# Fitting a minibinder to the protease Prp

This site on Prp, a ribosomal processing cysteine protease from Bacillota, poses a problem of mixed chemistry. Its helices present leucines, isoleucines and aromatic rings among small polar side chains and charges. A binder has to cover the greasy surface while leaving polar groups either a partner or access to water.

The target sequence: MIHVRVKRAGGMISRVTVSGHAGSAPKGEDLICSAVSALVQTFYFSLQRLLQLDVNADVRDGYLAVSIPAEIQAETEAKVALLANSMLVGLEEIDRSYPGFLKVSEE

The starting minibinder, 87 residues long: GSSTFTKEELELLAANMKTAFEALNEELLDLDVPLTDEEEDEFISIVDDLLDAADGGEVSADTVDDLMTAFFDLIIRILKRAQEENS

All structures and binding outcomes here are computed, not measured. The binder meets Prp mainly through its helices 1 and 3. Every swap is in the binder, and each mutant is built from, and compared with, the best design so far.

## 1. p.Ile76Arg

Binder Ile76, in helix 3, rests against target Gly90, Glu93 and Ile94. Is p.Ile76Arg beneficial, detrimental or neutral?

Prediction: Strongly detrimental, so the starting design stays.

Of those partners, arginine keeps only Glu93, and binder Lys80 loses its salt bridge to that glutamate. A long, charged side chain probably cannot replace the compact nonpolar packing.

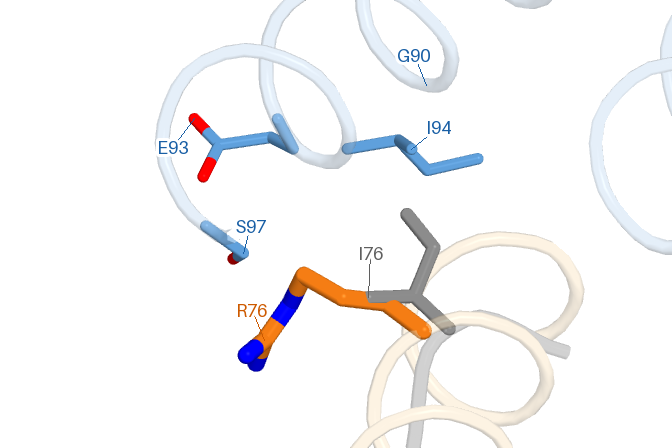
Close-up of p.Ile76Arg, with the old side chain gray, the new one orange, and target Gly90, Glu93, Ile94 and Ser97 blue. Each close-up shows one of several predicted models, with close polar atoms joined by dashes; only those that persist from model to model count as bonds in the text.

## 2. p.Gln83Met

Late in helix 3, binder Gln83 hydrogen-bonds to the backbone of target Gly28 and touches target Leu31 and Tyr98. Does the binder attach better after p.Gln83Met?

Prediction: Yes, it attaches better, and the swap is carried forward.

Methionine gives up the hydrogen bond, keeps the same neighbours and adds target Ile32. These largely hydrophobic surroundings seem to suit a flexible thioether better than an amide.

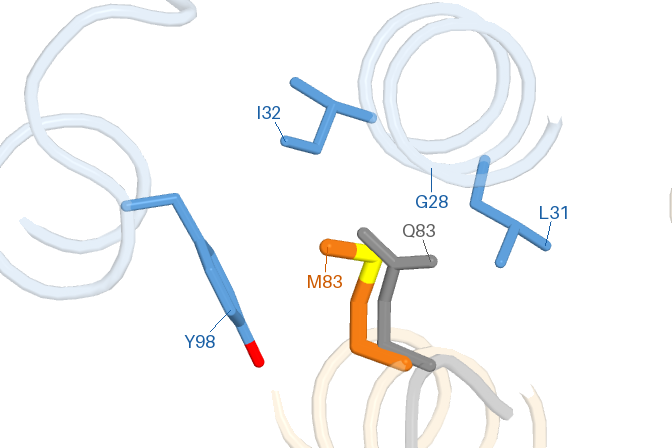
The p.Gln83Met swap with target Gly28, Leu31, Ile32 and Tyr98.

## 3. p.Ile76Val

Binder Ile76 still meets target Gly90, Glu93 and Ile94. Is p.Ile76Val a good or bad idea for binding?

Prediction: Neither, really. Binding holds steady, and isoleucine stays.

Valine reaches the same target residues. It is also branched and nonpolar, which may matter more here than the missing carbon.

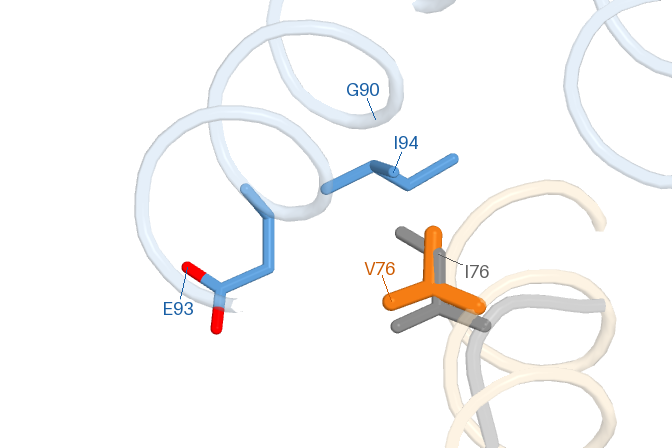
The p.Ile76Val swap with target Gly90, Glu93 and Ile94.

## 4. p.Leu12Ala + p.Met68Trp

Binder Leu12 in helix 1 touches target Leu50, while binder Met68 in helix 3 lies against target Leu83 and Ser86. Does p.Leu12Ala + p.Met68Trp improve recognition of the target?

Prediction: No, recognition worsens greatly, and the pair is dropped.

Alanine still touches Leu50. Tryptophan adds target Thr42, Phe43 and Ser46, plus a hydrogen bond to the Leu83 backbone. More contacts need not mean a better fit: the ring may crowd the interface, or alanine may cover too little.

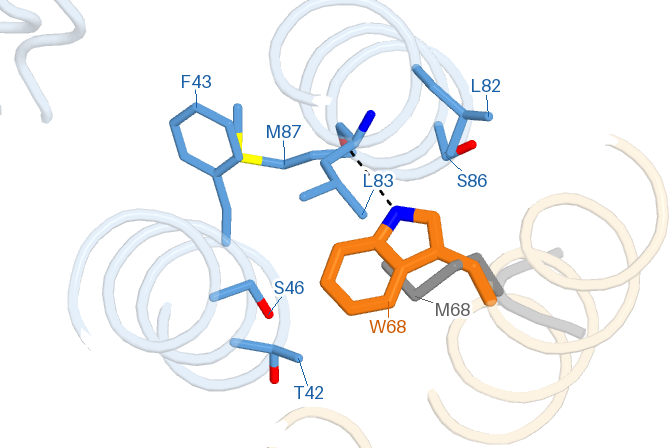
The p.Met68Trp swap with target Thr42, Phe43, Ser46, Leu82, Leu83, Ser86 and Met87.

## 5. p.Glu9Arg + p.Phe72Ile

Binder Glu9 in helix 1 touches target Leu50 and forms a salt bridge with target Lys79. Binder Phe72 in helix 3 sits among target Leu39, Thr42, Ser86 and Met87. Which way does binding move with p.Glu9Arg + p.Phe72Ile?

Prediction: Steeply downward, so the mutant is set aside.

Arginine trades the salt bridge for contact with target Arg49 and hydrogen bonds to target Gln52 and the Leu50 backbone. Isoleucine loses Thr42 and Met87, and binder Thr4 and Asn16 lose hydrogen bonds to the target. Thinner packing and altered helix 1 contacts may combine badly, but neither swap can be blamed alone.

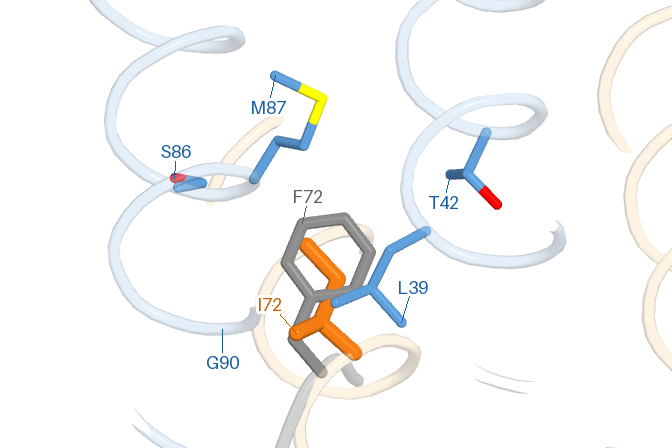
The p.Phe72Ile swap with target Leu39, Thr42, Ser86, Met87 and Gly90.

## 6. p.Leu12Asp + p.Leu31Tyr

In helix 1, binder Leu12 meets target Leu50, and binder Leu31 meets target Lys27, Asp30 and Leu31. What is the likely effect of p.Leu12Asp + p.Leu31Tyr?

Prediction: Likely a loss in binding. Both leucines stay.

Tyrosine hydrogen-bonds to target Asp30, but this position's backbone bond to target Lys27 disappears, and binder Glu27 sits near the like charge of Asp30. The new aspartate lies against nonpolar Leu50. Either awkwardly placed charge could contribute.

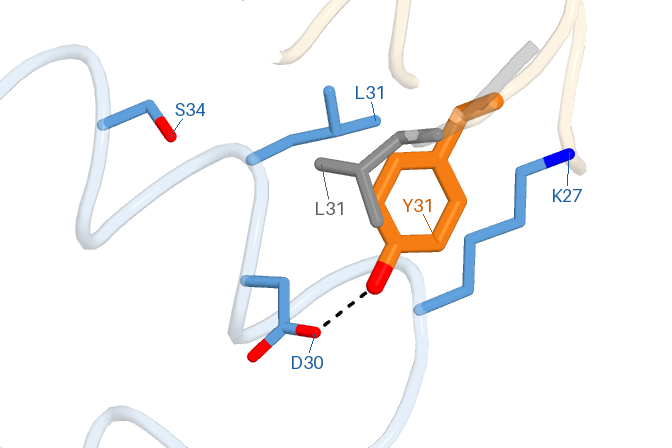
The p.Leu31Tyr swap with target Lys27, Asp30, Leu31 and Ser34.

## 7. p.Glu9Trp + p.Leu13Val

Binder Glu9 and Leu13, a helical turn apart, both touch target Leu50, and Glu9 pairs with target Lys79. Which label fits p.Glu9Trp + p.Leu13Val: beneficial, detrimental or neutral?

Prediction: Severely detrimental. Neither swap is kept.

The mutant cannot be placed reliably on Prp, so its contacts are unknown. A bulky ring beside a shorter residue that favors helices less might spoil the fit around Leu50.

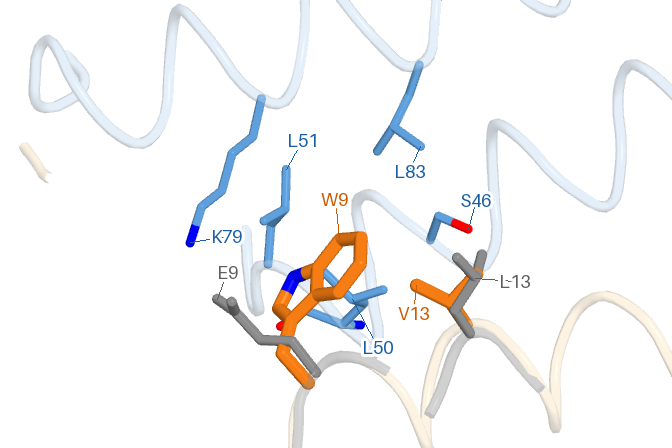
The p.Glu9Trp + p.Leu13Val mutant laid onto the earlier design's pose, with target Ser46, Leu50, Leu51, Lys79 and Leu83.

## 8. p.Asn16Arg

Binder Asn16 in helix 1 leans on target Phe45 and hydrogen-bonds to its backbone and to target Ser46. Could you say whether the binder attaches better after p.Asn16Arg?

Prediction: No, it attaches far less well. Asparagine stays.

Arginine still touches Phe45, without the hydrogen bonds. Its length and charge may be the real difficulty in a space that held a small, neutral residue.

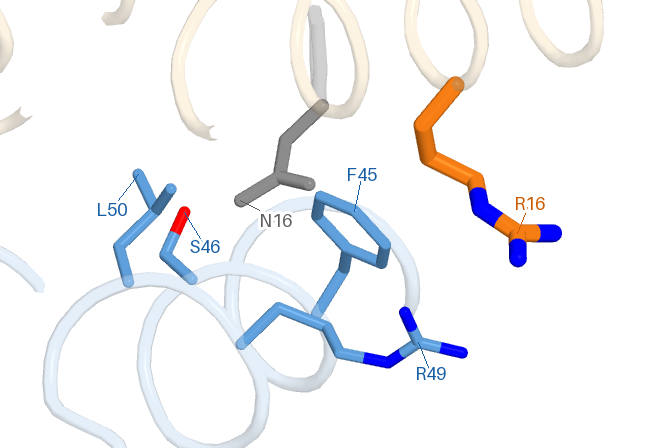
The p.Asn16Arg swap with target Phe45, Ser46, Arg49 and Leu50.

## 9. p.Leu12Met + p.Leu28Arg

Binder Leu12 contacts target Leu50, while binder Leu28, further along helix 1, only grazes target Leu31. So, p.Leu12Met + p.Leu28Arg: good idea or bad?

Prediction: Bad idea. Binding drops sharply, and the pair is discarded.

The binder adopts a different pose, with methionine against target Leu50, Leu51, Lys79, Leu82 and Leu83, and arginine just brushing target Gln41. Methionine's new neighbours probably reflect that displacement, which either swap could have caused.

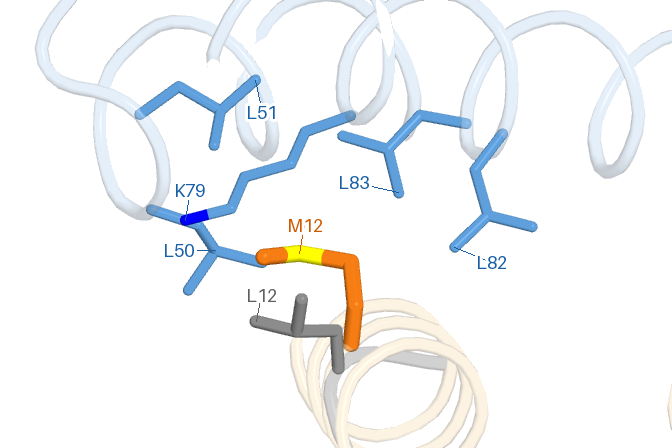
The p.Leu12Met swap, with the old binder laid onto the new pose, beside target Leu50, Leu51, Lys79, Leu82 and Leu83.

## 10. p.Asp65Pro

Binder Asp65 in helix 3 touches target Leu82 and hydrogen-bonds to target Ser86. Does p.Asp65Pro confer improved recognition?

Prediction: No, recognition becomes much worse. Aspartate stays.

Proline keeps the Leu82 contact but loses the hydrogen bond. With a rigid ring and no backbone amide hydrogen, it may also distort the helix, plausibly the larger cost.

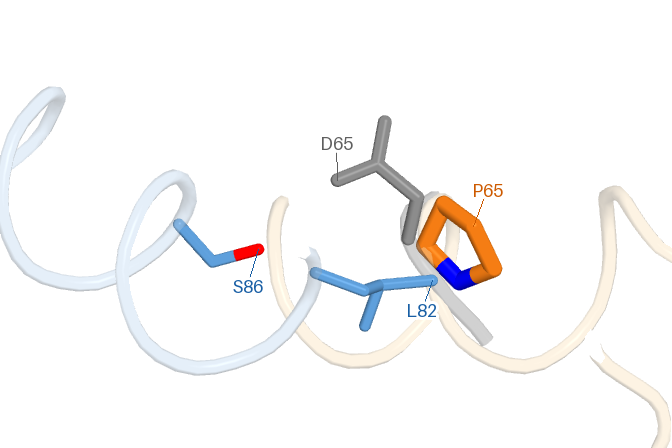
The p.Asp65Pro swap with target Leu82 and Ser86.

## 11. p.Ala20Lys + p.Leu24Lys

In helix 1, binder Ala20 skims target Ala38, Gln41 and Thr42, and binder Leu24 rests on target Ser34. In which direction does p.Ala20Lys + p.Leu24Lys take binding?

Prediction: Downward, by a wide margin. Neither lysine is kept.

Binder Lys20 hydrogen-bonds to target Gln41, and binder Lys24 to target Ser34. Those bonds may not repay the cost of drawing charged groups out of water, though each lysine's share is unknown.

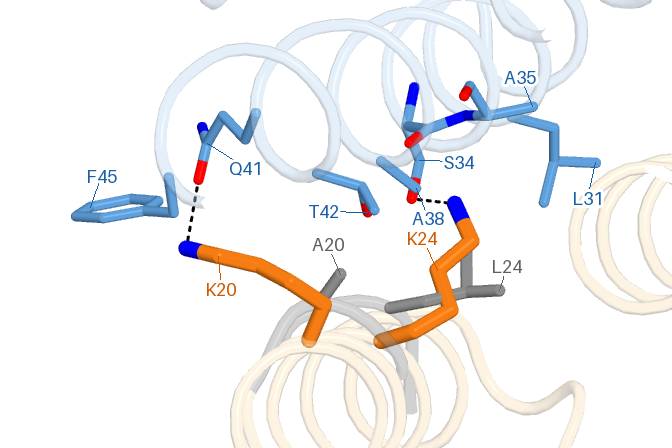
The p.Ala20Lys + p.Leu24Lys swaps with target Leu31, Ser34, Ala35, Ala38, Gln41, Thr42 and Phe45.

## 12. p.Leu12Tyr + p.Phe71Ser

Binder Leu12 touches target Leu50, and binder Phe71 in helix 3 covers target Thr42. What is p.Leu12Tyr + p.Phe71Ser likely to do?

Prediction: Likely weaken binding, so the best design so far stands.

Tyrosine adds target Arg49, but serine makes no lasting target contact, and binder Asn16 loses its bond to target Ser46. Removing the ring over Thr42 is a plausible cause, although tyrosine may contribute.

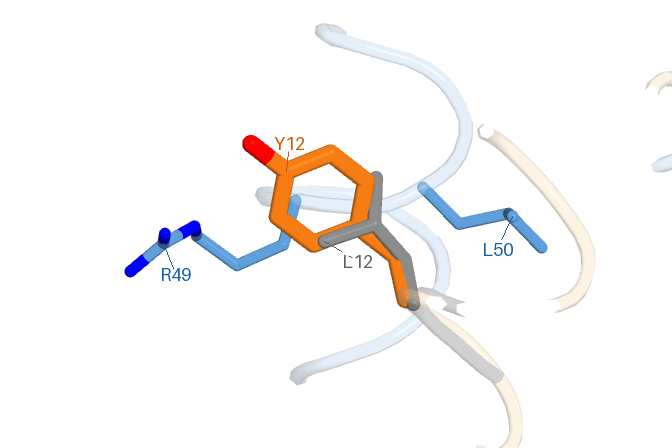
The p.Leu12Tyr swap with target Arg49 and Leu50.

## 13. p.Phe71Trp + p.Leu79Val

In helix 3, binder Phe71 meets target Thr42, and binder Leu79 nestles among target Leu31, Ile32, Ala35, Ile94 and Tyr98. Is p.Phe71Trp + p.Leu79Val beneficial, detrimental or neutral?

Prediction: Highly detrimental. The pair is dropped.

No trustworthy pose emerges, so contacts cannot explain the result. Valine might underfill the hydrophobic pocket, or tryptophan might be too large for its place.

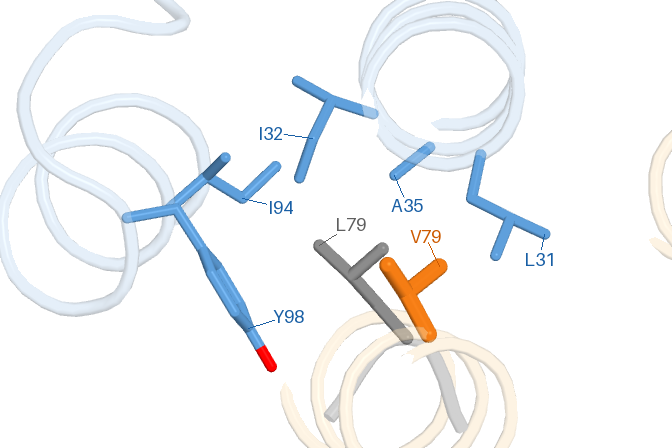
The p.Leu79Val swap with target Leu31, Ile32, Ala35, Ile94 and Tyr98.

## 14. p.Asn16Ala + p.Phe72Ile

Binder Asn16 hydrogen-bonds to target Phe45 and Ser46, and binder Phe72 contacts target Leu39, Thr42, Ser86 and Met87. Would you say the binder attaches better after p.Asn16Ala + p.Phe72Ile?

Prediction: No, about as before. Neither swap is adopted.

Alanine touches Phe45 and Ser46 without hydrogen bonds, and isoleucine again loses Thr42 and Met87. Binder Asp65 loses its bond to target Ser86, while binder Thr19 gains one to target Arg49, perhaps compensating. Since mutant 5 also contains p.Phe72Ile, the outcome appears to depend on the accompanying swap.

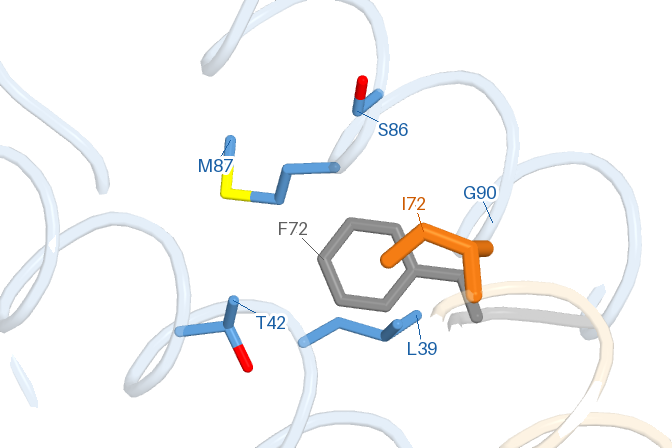
The p.Phe72Ile swap with target Leu39, Thr42, Ser86, Met87 and Gly90.

## 15. p.Glu9Arg + p.Leu24Phe

Binder Glu9 touches target Leu50 and pairs with target Lys79, while binder Leu24 meets target Ser34. Is p.Glu9Arg + p.Leu24Phe a good or bad idea?

Prediction: Good idea, affinity rises. This becomes the best design so far.

Arginine again gives up the salt bridge, touches target Arg49, and hydrogen-bonds to target Gln52 and the Leu50 backbone. Phenylalanine spreads over target Leu31, Ser34 and Ala35. Both may help, but neither is tested alone, and the same arginine contacts accompany a large predicted loss in mutant 5.

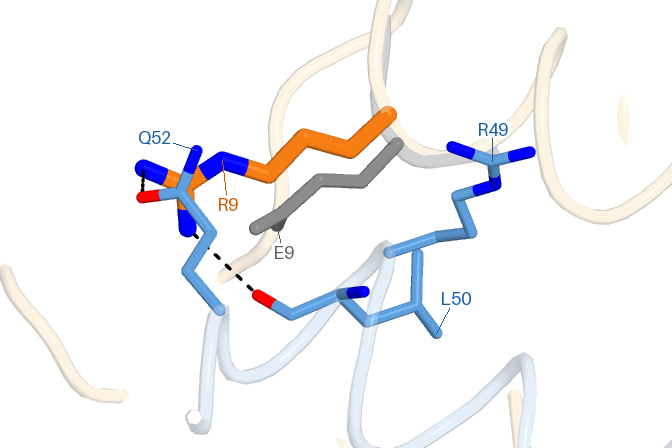
The p.Glu9Arg swap, with the old binder laid onto the new pose, beside target Arg49, Leu50 and Gln52.

## 16. p.Ala15Glu

Binder Ala15 in helix 1 has no persistent contact with Prp. Does p.Ala15Glu improve recognition?

Prediction: No, recognition is essentially unaffected. Alanine stays.

Glutamate finds no steady partner either, and its charge probably remains in water.

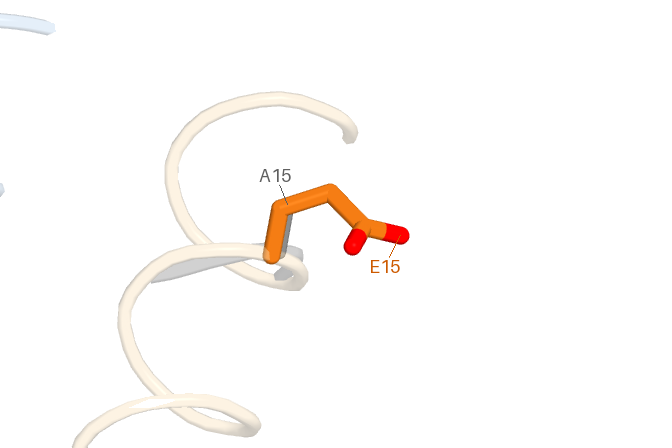
The p.Ala15Glu swap, with no target residue near enough to draw.

## 17. p.Arg9Thr + p.Leu79Glu

Binder Arg9 engages target Arg49, Leu50 and Gln52, and binder Leu79 sits against target Leu31, Ile32, Ile94 and Tyr98. Which way does binding go with p.Arg9Thr + p.Leu79Glu?

Prediction: Downward, and far. The mutant is not kept.

Its placement on Prp is too uncertain to show contacts. Burying a carboxylate in a hydrophobic pocket should be costly, and threonine probably lacks arginine's reach, but the effects cannot be separated.

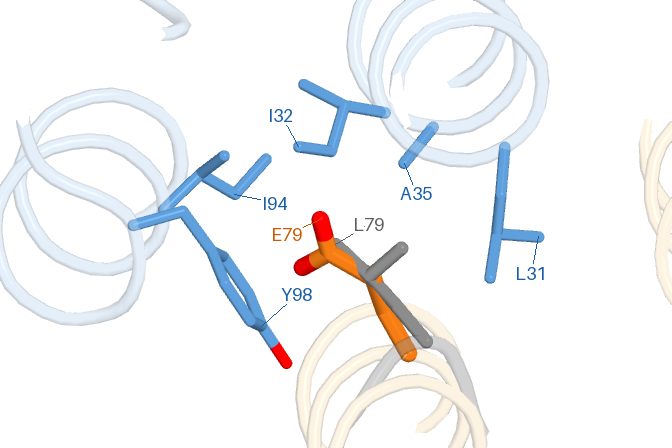
The p.Leu79Glu swap with target Leu31, Ile32, Ala35, Ile94 and Tyr98.

## What the predictions favor

The overall best is mutant 15, which carries p.Glu9Arg + p.Leu24Phe + p.Gln83Met. It is predicted to bind far better than the starting design, with a confidently modelled interface.

Its sequence: GSSTFTKERLELLAANMKTAFEAFNEELLDLDVPLTDEEEDEFISIVDDLLDAADGGEVSADTVDDLMTAFFDLIIRILKRAMEENS

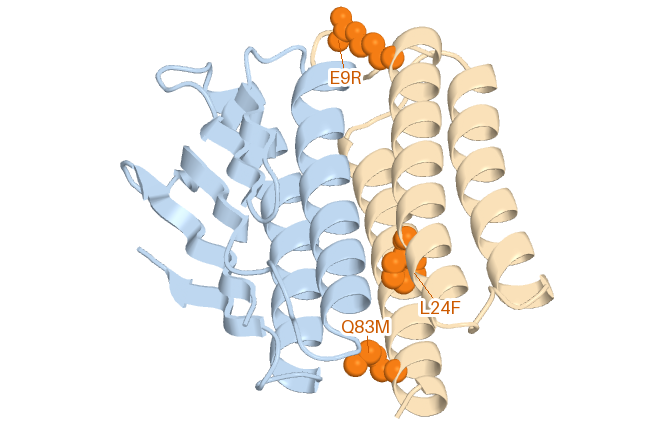
The whole final complex, with the target pale blue, the binder pale orange, and side chains that differ from the start as orange spheres.

The predictions favor a hydrophobic stripe along binder helix 3. Binder Met68, Phe71, Phe72 and Ile75 cover the surface around target Leu39 and Thr42, while binder Leu79 and Met83 meet target Ile32 and Tyr98. Methionine at binder position 83 is the only gain traced to a single swap. Binder position 76 suits a branched nonpolar residue, either isoleucine or valine. Alongside the stripe, binder Asp65 and Lys80 supply polar partners for target Ser86 and Glu93.

On binder helix 1, the favored arrangement combines a long hydrogen-bond donor, Arg9, with aromatic Phe24, and keeps leucines near target Arg49 and Leu50. Binder position 16 appears to suit a small, neutral side chain, while position 15 tolerates a negative charge.

The predictions argue against arginine at binder positions 16 and 76, and proline at 65. Less certainly, because the evidence comes from paired swaps, they discourage charges at binder positions 12, 20, 24, 28 and 79, tryptophan at 9, 68 and 71, and smaller side chains at 13, 71 and 79. Overall, they favor side chains matched to their surroundings in size and polarity over those that merely add contacts.